Reading a nanobody interface with a DUF1653 protein

The target is a bacterial protein containing a DUF1653 domain, a domain of unknown function. The site is a stretch of strands and neighboring loops, with a little helix, that mixes greasy side chains, charges and exposed backbone. All structures and binding effects here are computed, not measured.

Target sequence: MKVKKGIYKHFKGHTYKVIGIGRHSESLEEFVVYINTEDENDIWLRPEKMFLENVTKDGETFPRFQFIKED

Starting nanobody: QVQLVESGGGLVQTGGSLRLSCAASGRTSSIILMGWFRQAPGKEREFVSSIFSNGDGTFYANSVKGRFTISRDNAKNTVYLQMNSLKAEDTAVYYCAAVVILGSDGPVFKARLYWGQGTQVTVSS

Predicted structure:
Amino acid sequence: MKVKKGIYKHFKGHTYKVIGIGRHSESLEEFVVYINTEDENDIWLRPEKMFLENVTKDGETFPRFQFIKED
Amino acid sequence: QVQLVESGGGLVQTGGSLRLSCAASGRTSSIILMGWFRQAPGKEREFVSSIFSNGDGTFYANSVKGRFTISRDNAKNTVYLQMNSLKAEDTAVYYCAAVVILGSDGPVFKARLYWGQGTQVTVSS
Repeated sequence: MKVKKGIYKHFKGHTYKVIGIGRHSESLEEFVVYINTEDENDIWLRPEKMFLENVTKDGETFPRFQFIKED
Repeated sequence: QVQLVESGGGLVQTGGSLRLSCAASGRTSSIILMGWFRQAPGKEREFVSSIFSNGDGTFYANSVKGRFTISRDNAKNTVYLQMNSLKAEDTAVYYCAAVVILGSDGPVFKARLYWGQGTQVTVSS
């Protein structure tokens, strides 16, 4: 499953814009590149598998990032 | 934490060439990607070209492919944009940008985009 570009909400409440997928040149692992919607210069990279994972907190399971809309 | 200084802009005729330079200083060892954006009057800033800090990957906007070449000098922390076959639509302020890794938490990386002040390129007929 590929992460699509658009606006996502992180489970802690912040919103981010996914701008693309990069691949690590040595490991070939794919990383999601996303930026803070409140600061266009604040850039994050994480493995695509981790971006798509659910998280468990206090016995409840929910998505780490929830797709909200295309940009 | 990173400072970028562009140079090499100016006035040039259609069909001519210019070479832009962007010198990086500060925390330059953490730069992973440098590149160029441009902004023409009344338009949004657009991507032009970028290069990985290791020199192995270059990227170009479709509008400049074949005419512009990005390169870097490892020793000087400087990237260059060689612009050939210039057209009126290349007229813009050209901004250098750098992506700098600030740190990591496990497999997650935090980075920041830094910008130079820009250099004017004007192409006249």

Numbering runs sequentially along each chain, with no antibody scheme. The starting design binds mainly through CDR3. Its P107, V108, F109 and K110 lie against the target's F31, W44, L45, R46, P47 and M50, while the backbones of its F109 and A111 hydrogen bond to those of target L45 and I43. Substitutions are always in the binder, and each variant is built on the running best and compared with it.

Q: What is the predicted binding consequence of I32→V + F52→W + G55→S?

A: A large improvement. None of the old residues has a steady target contact. The pose shifts, and W52 in CDR2 lies against target I21 through H24, V33 and L45, hydrogen bonding to the I21 backbone. V32 and S55 only graze the target. Binder L33 and F47 gain packing, while R112 loses its salt bridge to target D39. The broad tryptophan ring is the likeliest contributor, though it is not tested alone. This variant becomes the running best.

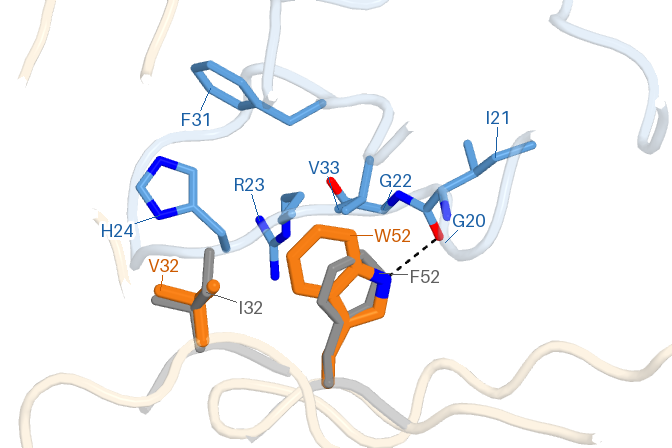
F52→W and I32→V near target G20 to H24, F31 and V33, with the old binder laid onto the new pose, old side chains gray, new ones orange and target residues blue. Dashes in these pictures mark polar contacts in a single prediction; the text follows the consensus of the predictions, so the two can differ.

Q: Is L33→I + F109→I + L113→I predicted to bind more tightly or more loosely?

A: Much more loosely. Binder L33 in CDR1 rests on target I19 and V33, whereas I33 has no steady contact. I109 keeps the hold on target L45 but loses F31. I113 adds contacts with target N41, but the pose shifts and framework R45 and F47 lose their partners. Similar greasiness apparently cannot make up for a different shape.

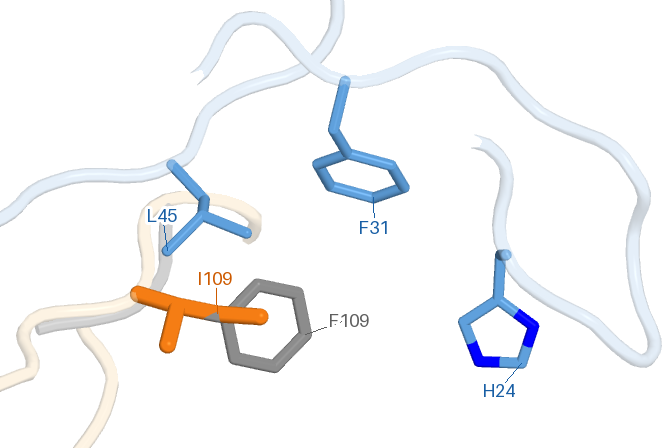
F109→I with target H24, F31 and L45.

Q: Does P107→G + F109→T compromise predicted recognition of the target?

A: Yes, severely, and no reliable pose emerges. Binder P107 normally sits on target P47 and M50, and F109 on target F31 and L45. Both replacements remove nonpolar surface, and glycine may also loosen CDR3.

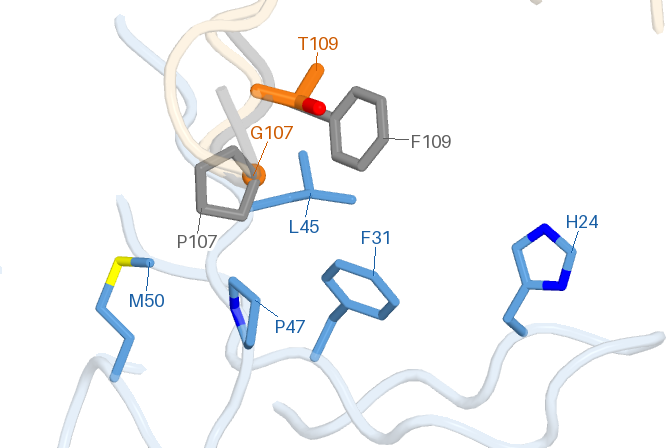
F109→T and P107→G with target H24, F31, L45, P47 and M50.

Q: Is the prediction for G57→D + D105→L better, worse or a tie?

A: Better. Binder G57 has no steady contact, but D57 in CDR2 packs against target G22, forms a salt bridge with R23 and hydrogen bonds to its backbone. These gains plausibly outweigh repulsion from nearby target E30. Binder W52 also reaches target F31. Position 105 makes no steady contact before or after, so the contacts point to D57 without isolating it. Both substitutions join the running best.

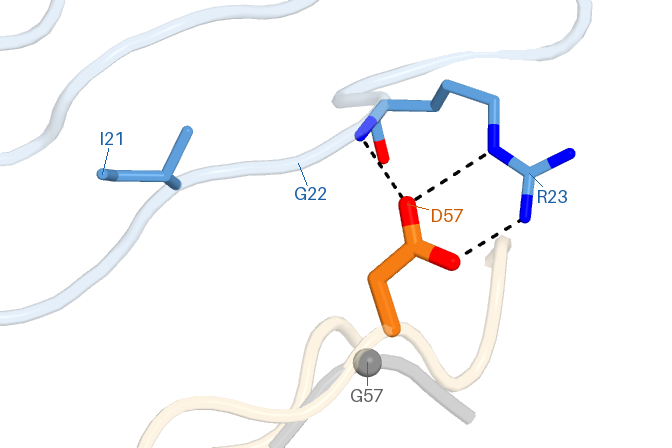
G57→D with target I21, G22 and R23.

Q: What does F59→D + L113→A do to predicted binding?

A: It declines. Binder F59 covers target K5 and the V18 to I21 strand, and D59 trades all that for a salt bridge with K5. A113 only brushes target I43, which leucine packs against, and binder V32, L33 and F37 lose contacts too. The added charge pairing seems a poor exchange for nonpolar cover.

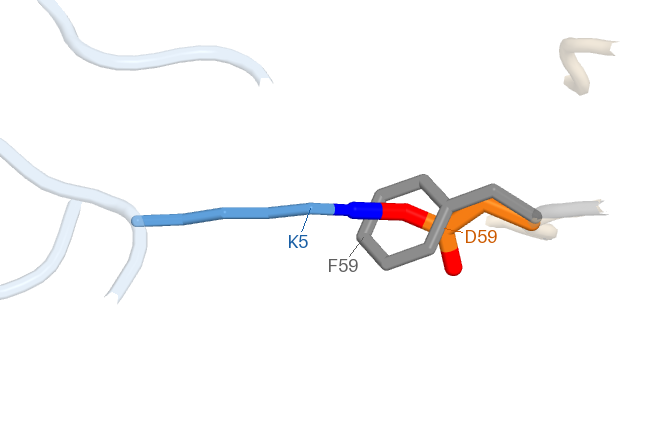
F59→D with target K5, the old binder laid onto the new pose.

Q: Should we expect L33→Y + F59→W + L113→M to bind more tightly or more loosely?

A: More loosely. Y33 gains a hydrogen bond to the target I19 backbone but loses V33. W59 gains one to the target I21 backbone but loses I19. M113 stays on target I43. Meanwhile binder S50 and N62 lose hydrogen bonds and V99 loses packing, suggesting that the larger rings disturb their neighbors.

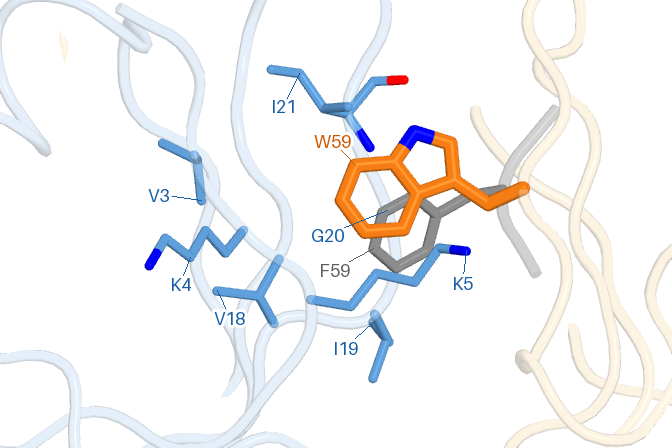
F59→W with target V3 to K5 and V18 to I21.

Q: Is modelled recognition compromised by F109→K + K110→R + R112→D?

A: Yes, it is compromised. K109 keeps the backbone bond and packing with target L45 but loses F31. R110 does what lysine does, bonding to the target N41 backbone and leaning on W44, and position 112 remains marginal. The likeliest cost is a charged chain replacing a ring on a greasy patch.

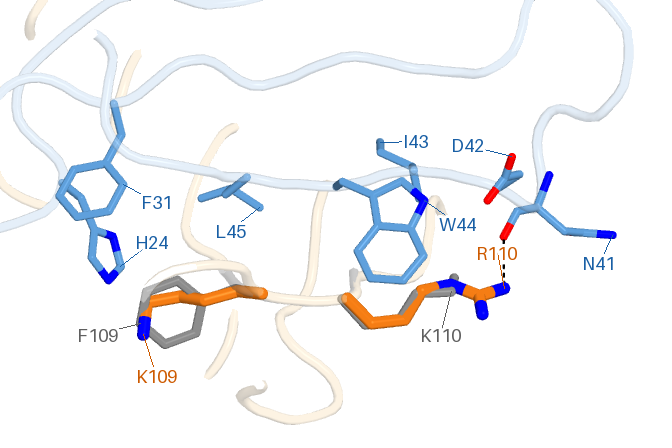
F109→K and K110→R with target H24, F31 and N41 to L45.

Q: How would you tag predicted binding for S50→D + K110→Y: better, worse or tie?

A: Worse, by a lot. Binder S50 hydrogen bonds to the target I19 backbone, while D50 has no steady contact. Unlike serine, aspartate normally cannot donate a hydrogen bond, and its charge may sit badly beside this nonpolar strand. Y110 stays on target W44 but drops the bond to N41. Binder L33 and F37 also lose packing.

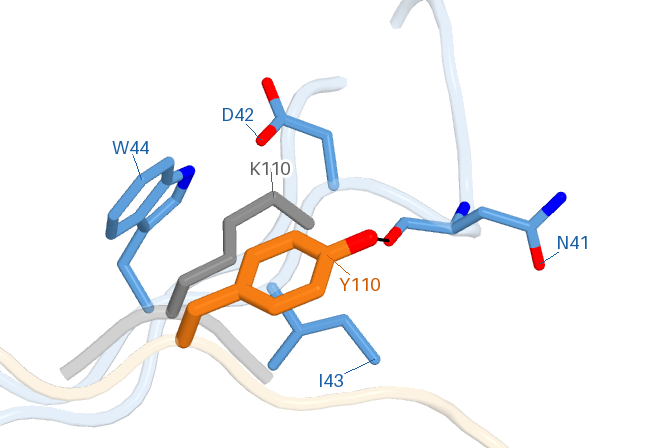
K110→Y with target N41 to W44.

Q: What is the computed effect of L33→F + P107→F on binding?

A: A decline. F33 touches target I19 and V33, just as leucine does. F107 keeps target P47 but loses M50, and binder I101 comes off target L45. Compact, rigid proline may suit this corner better than a large ring.

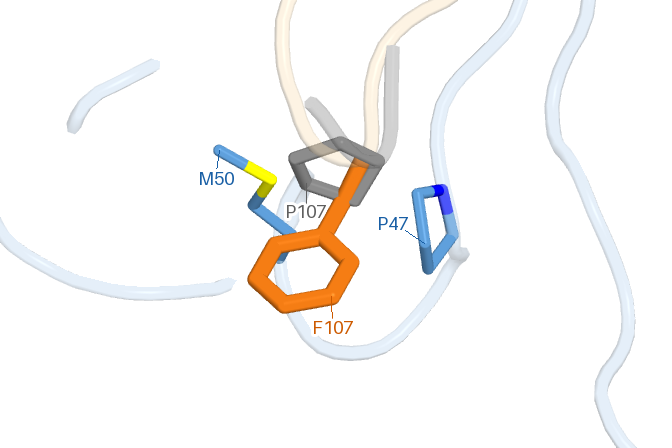
P107→F with target P47 and M50.

Q: Would L33→I + D57→N + V108→N bind more tightly or more loosely in the prediction?

A: Far more loosely, with no trustworthy pose. Asparagine at 57 removes the charge that pairs with target R23. At 108 it puts a polar amide where valine nestles among target W44, R46 and M50. Position 33 changes shape too, so the blame cannot be divided.

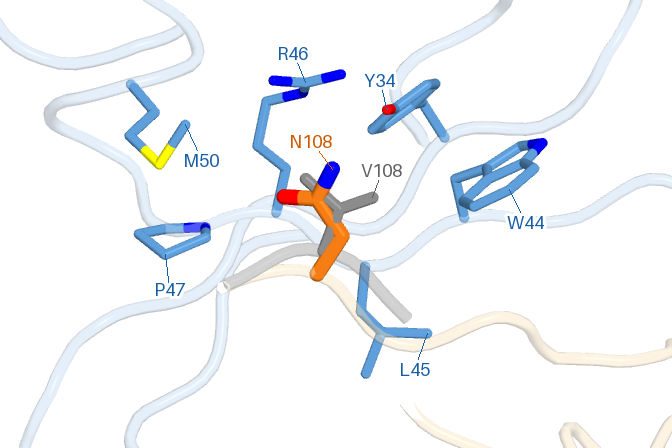
V108→N with target Y34, W44 to P47 and M50.

Q: Does D57→E + I101→V + K110→R harm predicted recognition?

A: Yes, recognition suffers. E57 keeps the bond to the target R23 backbone and remains near E30, but loses the salt bridge and the G22 packing. The right charge apparently needs the right reach. The shorter V101 only skims target L45, and R110 keeps target W44 but here loses the bond to N41.

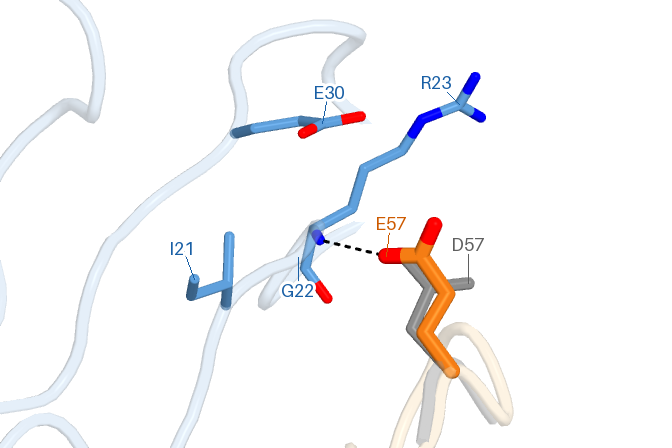
D57→E with target I21 to R23 and E30.

Q: Better, worse or tie for the modelled binding of F59→I + V99→F?

A: Much worse. I59 keeps none of phenylalanine's steady contacts with target K5 and V18 to I21, while F99 touches target I43 as valine does. The pose shifts, binder V32, L33 and F37 lose packing, and the starting design's salt bridge from R112 to target D39 returns. A flat ring at 59 may help hold the newer pose.

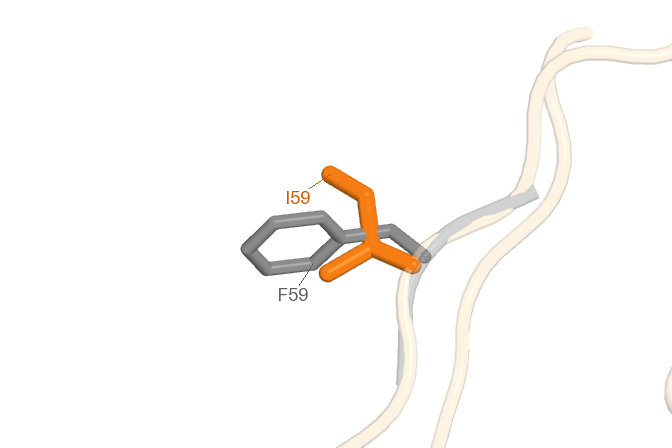
F59→I, with the old binder laid onto the new pose and no target residue close enough to draw.

Q: What binding consequence is predicted for V108→D + K110→W?

A: A steep decline, and the complex cannot be placed with confidence. Aspartate brings a charge to valine's spot between target W44 and M50, which nearby R46 apparently does not rescue. Tryptophan replaces the slender lysine that lies on target W44 and bonds to the N41 backbone.

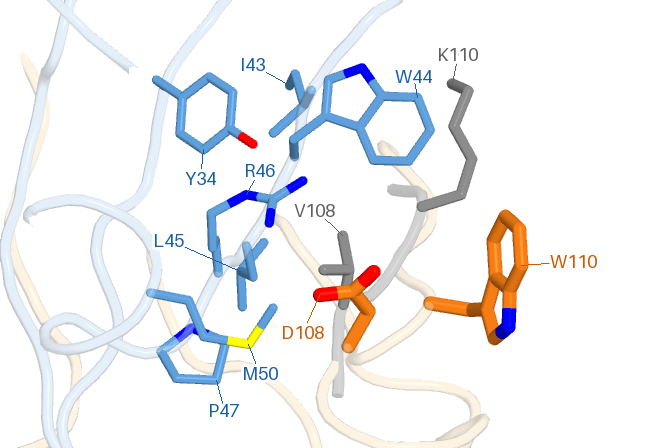
V108→D and K110→W with target Y34, I43 to P47 and M50.

Q: Is tighter or looser binding expected from S55→Q + V108→Y + K110→M?

A: Much looser, again without a dependable pose. In the running best, binder S55 rests on target R23 and bonds to its backbone, a fit that longer glutamine may not reproduce. Tyrosine could crowd valine's niche by target W44, and methionine lacks lysine's hydrogen-bonding tip.

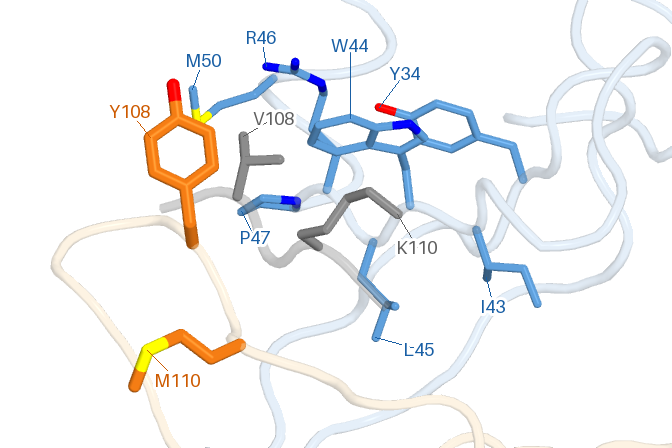
V108→Y and K110→M with target Y34, I43 to P47 and M50.

Q: Does the prediction show recognition compromised by L33→I + S55→T + V108→I?

A: Yes, badly, although each substitution looks mild. I108 keeps valine's contacts with target W44, R46 and M50. T55 loses the bond to the target R23 backbone. I33 loses target I19, as do framework F37 and F47. The visible damage thus centers on target I19 and R23, away from position 108.

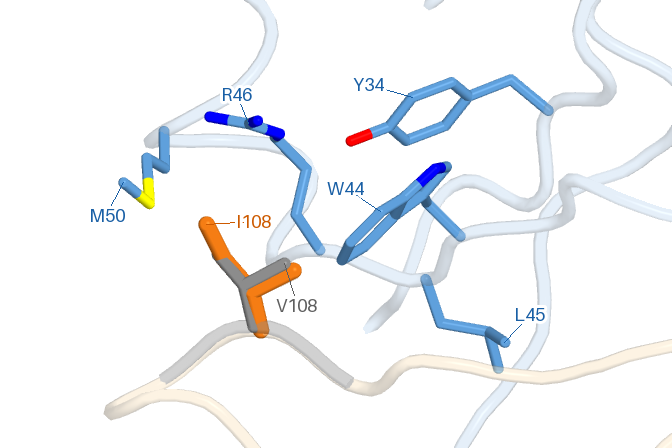
V108→I with target Y34, W44 to R46 and M50.

Q: Which tag fits predicted binding for F109→W + R112→F: better, worse or tie?

A: Worse. W109 retains the backbone bond to target L45 but no longer packs against it or F31. Position 112 remains at the fringe of the interface. Being aromatic seems insufficient at 109, where phenylalanine's particular size appears to fit.

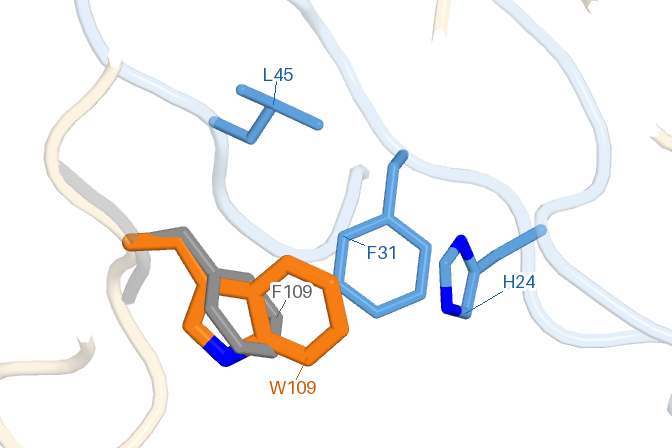
F109→W with target H24, F31 and L45.

Q: What happens to computed binding with W52→I + F109→V?

A: It declines sharply. I52 holds none of tryptophan's contacts with target I21 to H24, F31, V33 and L45. V109 keeps only the backbone bond to target L45. The pose shifts, and binder R112 again pairs with target D39. Both rings border target F31 and L45, so losing them together probably leaves that patch poorly covered.

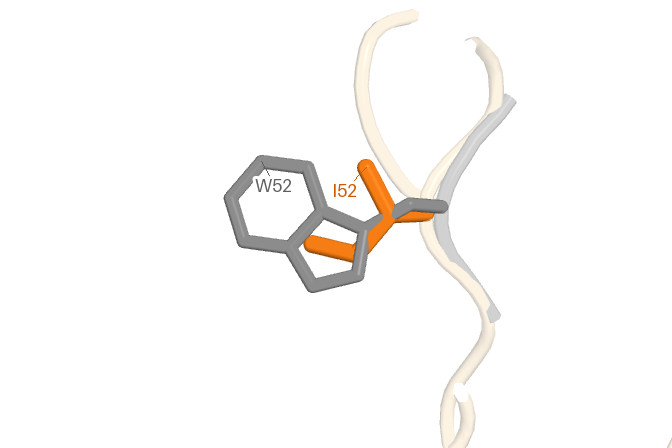
W52→I, with the old binder laid onto the new pose and no target residue near enough to be shown.

Q: Is D57→L + L105→M modelled to bind more tightly or more loosely?

A: More loosely. L57 merely brushes target I21 and G22, giving up both polar links to R23, and binder S55 lets go of R23 as well. M105 gains packing on target W44, but that and relief from the repulsion with target E30 seem too little to compensate.

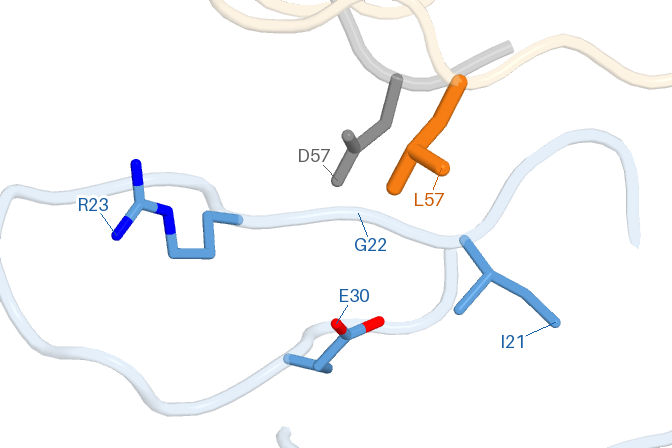
D57→L with target I21 to R23 and E30.

The best design overall carries I32→V + F52→W + G55→S + G57→D + D105→L. It is predicted to bind far better than the start, with a confidently modelled interface.

Final nanobody: QVQLVESGGGLVQTGGSLRLSCAASGRTSSIVLMGWFRQAPGKEREFVSSIWSNSDDTFYANSVKGRFTISRDNAKNTVYLQMNSLKAEDTAVYYCAAVVILGSLGPVFKARLYWGQGTQVTVSS

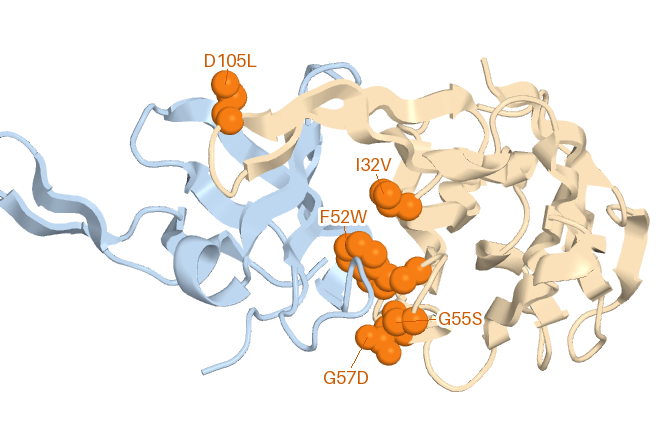
The whole final complex, with the target pale blue, the binder pale orange and side chains that differ from the start as orange spheres.

So what does this target want? Substitutions always come in groups here, so individual preferences are inferences. The predictions favor a binder that covers two adjoining surfaces. For the target's K17 to H24 stretch, they favor tryptophan at binder position 52, phenylalanine at 59 and leucine at 33, backed by framework F37 and F47. Small serines at 50 and 55 bond to the target backbone, and a short acidic aspartate at 57 pairs with target R23.

Along target N41 to M50, the predictions favor keeping the original CDR3 contacts: proline at 107, a compact nonpolar valine at 108, phenylalanine at 109 and lysine at 110, with the backbones of 109 and 111 paired to the target strand. Binder positions 105 and 112 contribute little direct contact.

The predictions disfavor shrinking the rings at 52, 59 or 109, enlarging those at 59 or 109, placing charges on nonpolar patches, and changing the length or charge of D57. Even swaps such as leucine to isoleucine at 33 deserve caution, because this surface appears to select for shape as much as for chemical class.